# Mutations in a minibinder against a polyketide cyclase

The target is a polyketide cyclase from Companilactobacillus, or possibly one domain of it: MKKLFENEILIKADKNTVKKFLLEVPNLLKWNWAIGNIKEISDRTYAIHRDVNALNKDEIVEIKQNNSDEIIFQSTTGTLEYQLVFQLNEESGFTRITEQLYPTNDLKLPLALFAPIVKNAFNQNLHALKNLLELQVTKM

The starting minibinder is: MRRRRLTEEERARRIRRRQYMIRMEAYLEVLISLALKYLKREYSDGSDDPEVEKELEEIKKLVEEYVDLMDEFNEEFGDEEEEEEQ

All structures and binding effects described here are predicted by computation, and none has been measured.

1. Here the binder mutation I59->F is examined. Predicted binding is diminished by it. In the parent, the best design so far, I59 of helix 2 rests against the target's L113 and F114, but the mutant cannot be placed reliably on the target. Phenylalanine is also hydrophobic, so its larger, rigid ring may simply not fit.

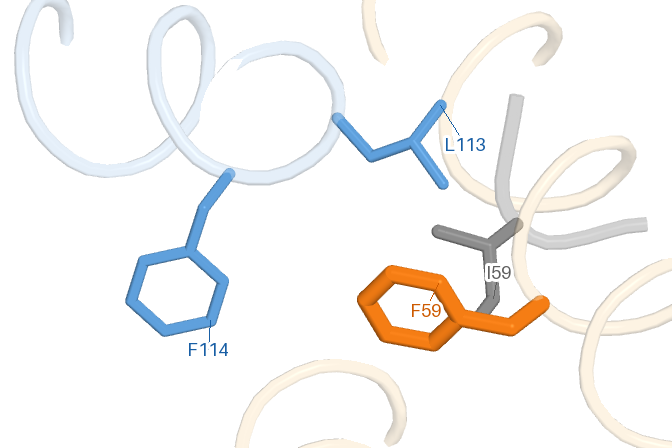
Mutation I59->F is shown near L113 and F114, with the old side chain gray, the new one orange and the target's residues blue. Only one of the repeated predictions is pictured each time, with dashes for its possible hydrogen bonds; the description keeps to bonds found in a majority of the models.

2. On this prediction, A35->H in helix 1 would make binding weaker. The parent's alanine lies against the target's L109 and F114, whereas the histidine design has no dependable binding geometry. A space that suits a methyl group probably has little room for a polar ring.

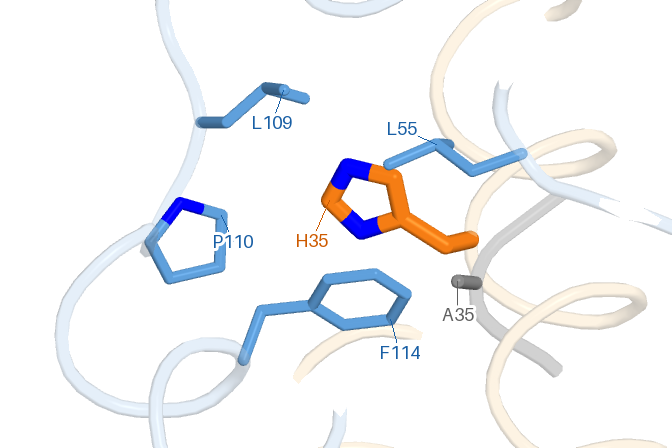
Mutation A35->H is shown with target residues L55, L109, P110 and F114.

3. It seems from the model that L31->E, placed in helix 1 of the parent, is unfavorable to binding. The leucine covers the target's I117; with glutamate, the arrangement of the complex becomes uncertain. Shedding water from a carboxylate is costly, and an isoleucine would offer nothing in return.

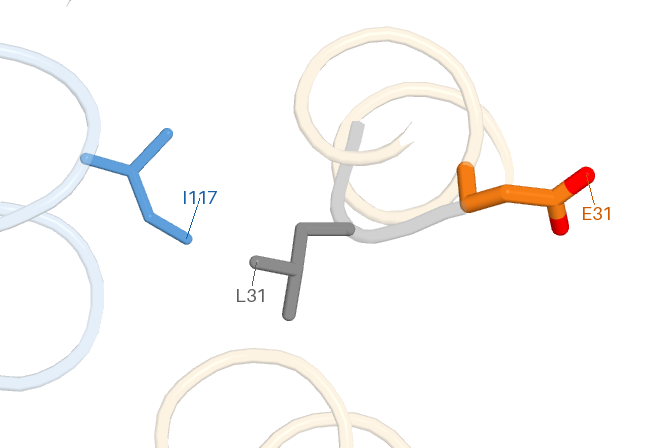
Mutation L31->E is shown beside the target's I117.

4. Here V63->L in helix 2 is examined. Computed binding is essentially unaffected, and the parent is kept. Valine only grazes the target's L113, P116 and I117, while the longer leucine sits firmly against L113, F114 and I117. Binder E42 also gains contact with target K108, but binder L31 loses I117 and binder I59 loses L113. The gains and losses appear to cancel.

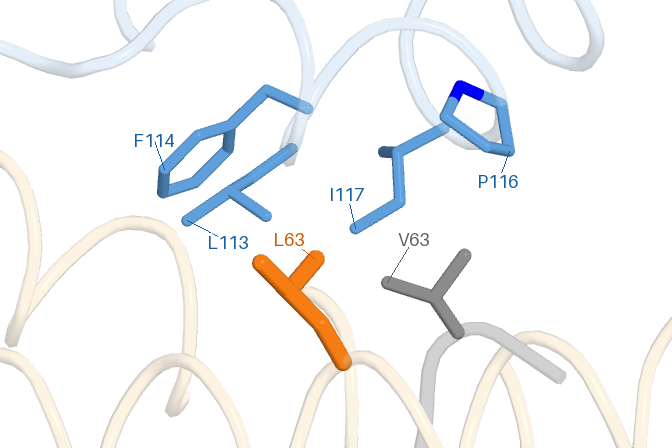
Mutation V63->L is shown among target residues L113, F114, P116 and I117.

5. On this prediction, L31->R would weaken binding. The parent's leucine meets the target's I117, and the arginine design finds no well-defined position. Since both charges fare poorly here, the likely requirement is a nonpolar side chain.

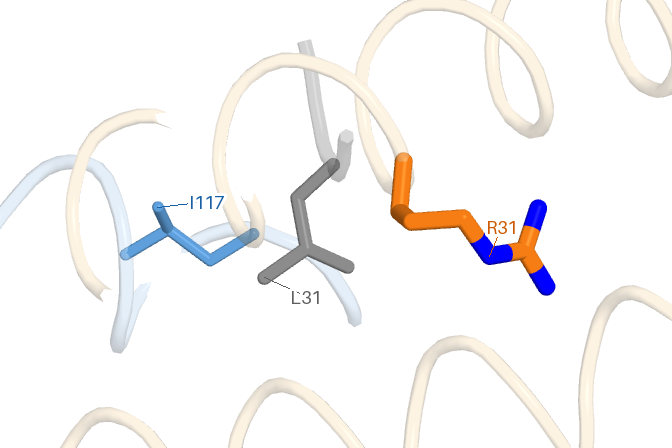
Mutation L31->R is shown near the target's I117, with the variant laid onto the parent's pose.

6. It seems that Y38->R and L39->M, placed together in helix 1, are inconsequential for modelled binding, and neither is carried forward. Arginine keeps the tyrosine's contact with the target's L109, plausibly through the hydrocarbon part of its side chain. Methionine keeps the leucine's contacts with target L107 and L109 and also reaches T79. The pair is tolerated, though the separate effects are unknown.

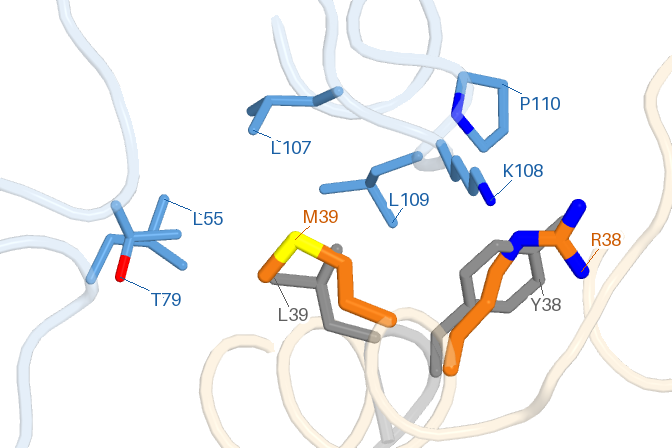
Mutations Y38->R and L39->M are shown with target residues L55, T79 and L107 through P110.

7. Here M70->K in helix 2 is examined. Binding is expected to be diminished by it. Methionine lies against the target's N120, but with lysine no trustworthy complex emerges. The two side chains are similarly long and flexible, which suggests that the charge is unwelcome, even beside a polar target residue.

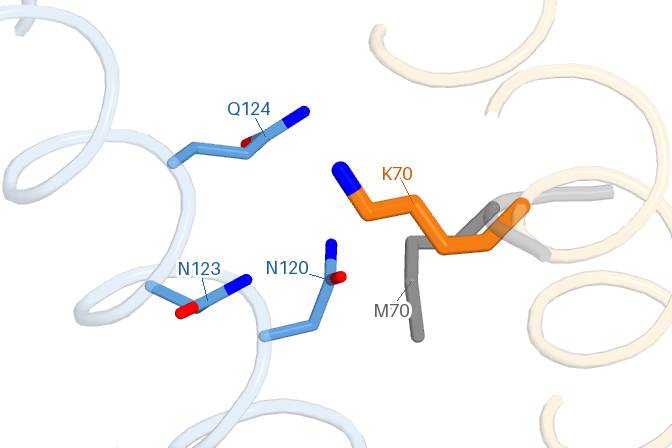
Mutation M70->K is shown near the target's N120, N123 and Q124.

8. On this prediction, A35->D would make binding weaker. Alanine fits against the target's L109 and F114, and the aspartate design cannot be positioned with any assurance. Aspartate and histidine are both larger and more polar than alanine, so crowding, burial of polar atoms or both could explain the two results.

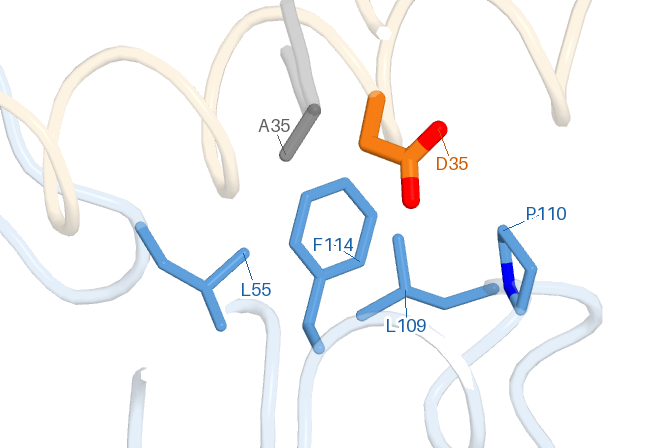
Mutation A35->D is shown with target residues L55, L109, P110 and F114.

9. It seems that E29->S in helix 1 is favorable to predicted binding, and this design becomes the parent. Glutamate only brushes the target's N53, whereas the serine forms a backbone hydrogen bond to it. Binder L39 also gains contact with target K108. Because the bond involves the backbone, the benefit may come from a closer approach once the long, charged side chain is gone.

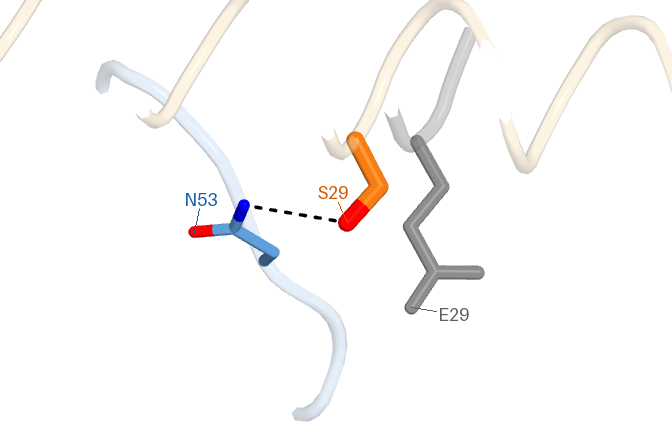
Mutation E29->S is shown beside the target's N53.

10. Here Y43->P in helix 1 is examined. Modelled binding is little affected, and the parent stays. Tyrosine leans on the target's K108, which proline scarcely reaches. Binder L39 also loses K108 and binder Y66 loses its packing with target N120, while binder L56 gains target P110. Proline usually disturbs helices, and the contacts do not fully explain why it is tolerated.

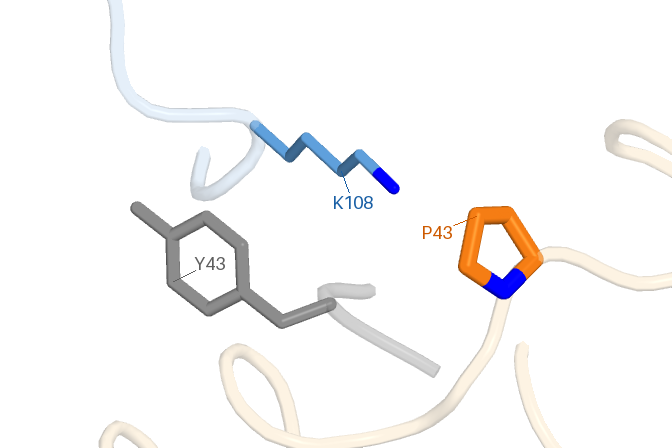
Mutation Y43->P is shown near the target's K108, with the parent laid onto the new pose.

11. On this prediction, E85->R at the end of helix 2 would make binding no different, and it is not retained. Glutamate has no lasting contact with the target, and arginine only skims the target's N131. Binder L56 gains target P110, and binder Y66 loses its packing with target N120. This position is probably too peripheral for its charge to matter much.

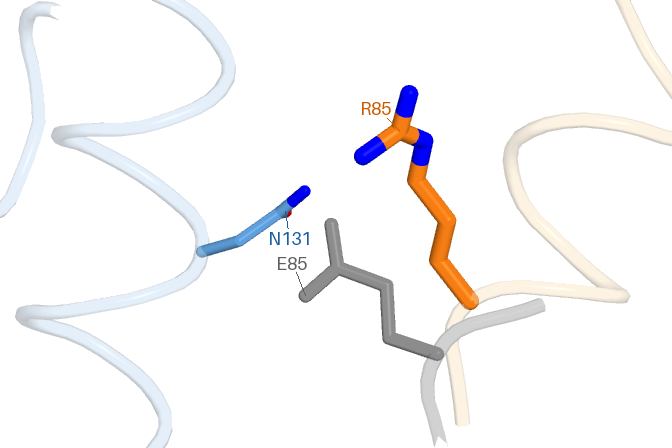
Mutation E85->R is shown near the target's N131, with the parent laid onto the new pose.

12. It seems from the computation that Y38->N is unfavorable to binding. In the present parent, tyrosine spans the target's L109 and P110; the asparagine design has no reliable placement. Arginine was tolerated here alongside L39->M, so an aromatic ring may matter less than length and hydrocarbon surface, both of which asparagine lacks.

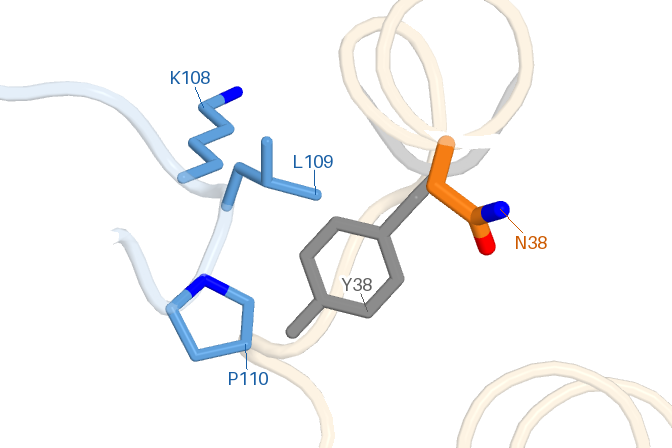
Mutation Y38->N is shown with the target's K108, L109 and P110.

13. Here L36->M in helix 1 is examined. Predicted binding is about the same, and leucine is kept. Leucine presses against the target's L55, while methionine makes only glancing contact with L55 and T79. The looser fit has no evident cost, perhaps because the side chain remains nonpolar and similar in size.

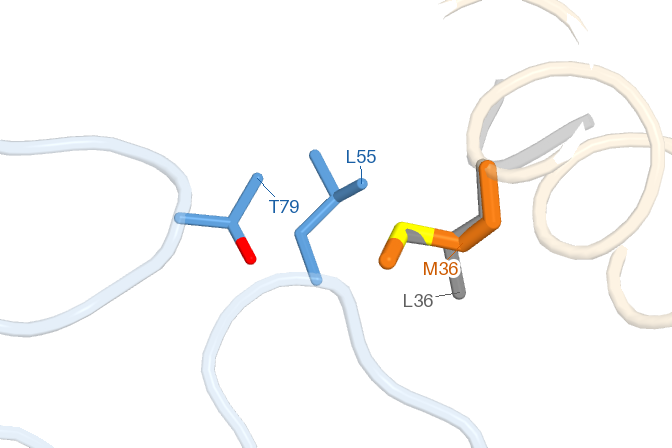
Mutation L36->M is shown beside the target's L55 and T79.

14. On this prediction, L28->G in helix 1 would leave binding much as it is, and the parent is unchanged. The leucine makes only marginal contact with the target's I117 in this parent, and so does glycine. Removing the side chain therefore appears to sacrifice little.

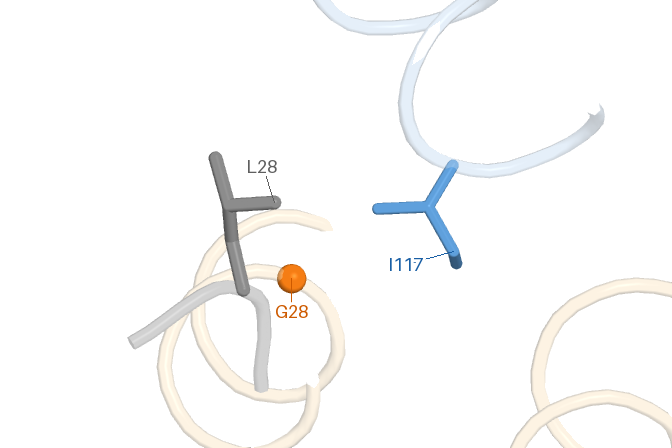
Mutation L28->G is shown near the target's I117.

15. It seems that E25->R in helix 1 is highly favorable to predicted binding, and the design becomes the new parent. Glutamate hardly reaches the target's W33, but arginine lies against it, and binder M21 gains contact with target Q124. An electron-rich indole ring suits a flat, positive guanidinium group better than a carboxylate. A cation–π interaction is thus a plausible reason for the large gain.

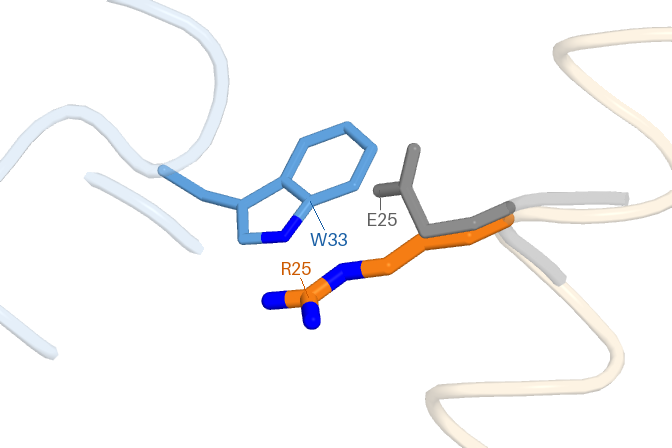
Mutation E25->R is shown beside the target's W33.

16. Here I32->A in helix 1 and E81->Y in helix 2 are examined together. Computed binding is enhanced, and both are carried forward. Isoleucine contacts the target's N53, A54 and L55, while alanine keeps only A54. Tyrosine meets the target's H127, where glutamate had no persistent partner, and binder L36 gains target T79. The alanine may let the helix settle closer and the aromatic ring may extend the interface, but neither can be credited alone.

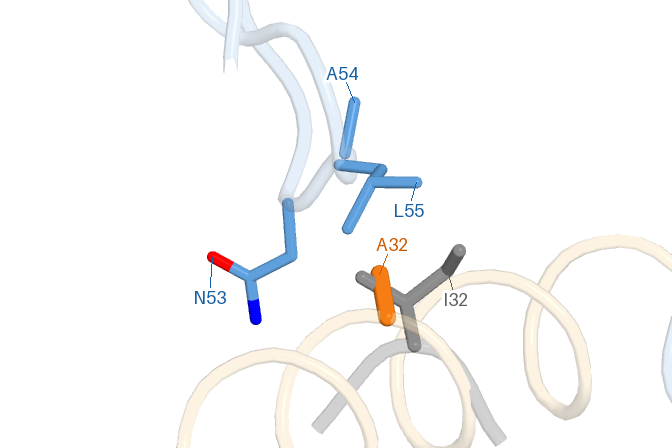
Mutation I32->A is shown with the target's N53, A54 and L55.

17. On this prediction, Y66->N in helix 2 would make binding weaker. Tyrosine lies against the target's I117 and N120 and forms a hydrogen bond to N120; asparagine retains only I117. Binder V63 gains target L113 and F114, and binder M70 gains target P116. However, binder L31, A35 and Y38 lose target I117, F114 and P110, respectively. The shorter side chain apparently cannot reach N120, and the fit of helix 1 loosens as well.

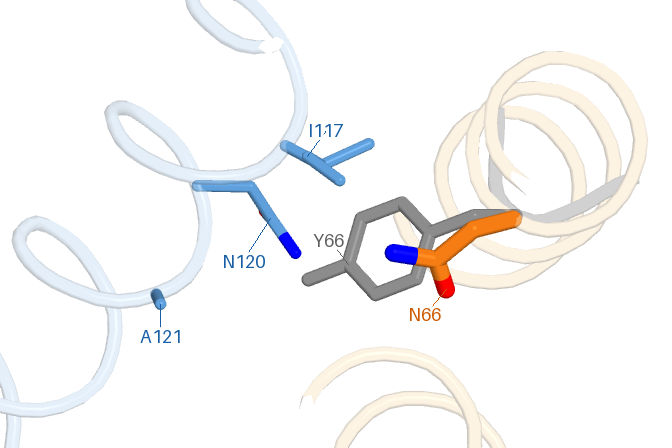
Mutation Y66->N is shown with the target's I117, N120 and A121.

Design 16 is the best overall, combining E25->R, E29->S, I32->A and E81->Y. Its interface is modelled with confidence, and it is predicted to bind far better than the starting design.

Its sequence is: MRRRRLTEEERARRIRRRQYMIRMRAYLSVLASLALKYLKREYSDGSDDPEVEKELEEIKKLVEEYVDLMDEFNEEFGDEYEEEEQ

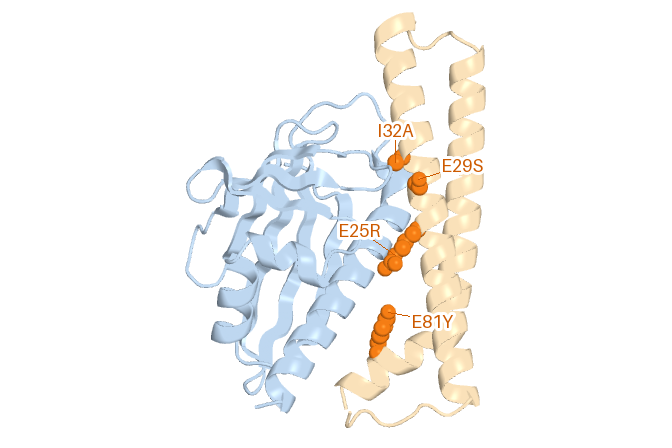
The final complex is shown with the target pale blue, the binder pale orange and the side chains that differ from the start as orange spheres.

The predictions favor a closely fitted, nonpolar core over the target's L109, P110, L113, F114 and I117. In the binder, this means a hydrophobic residue at 31, a small one at 35, isoleucine over phenylalanine at 59, and a long side chain at 38. Beside target N120, they favor tyrosine at binder position 66 for its reach and hydrogen bond, and uncharged methionine at 70.

Around this core, the largest predicted gain comes from binder arginine at 25 against target W33. Serine at 29, hydrogen-bonded to target N53, also helps, as does the pairing of alanine at 32 with tyrosine at 81, which meet target A54 and H127. Binder positions 28, 36, 43, 63 and 85 tolerate the substitutions tried without benefiting from them. The changes to avoid, on these predictions, are a charge at 31 or 70, a larger polar residue at 35, added bulk at 59, and a short polar replacement for the tyrosine at 38 or 66.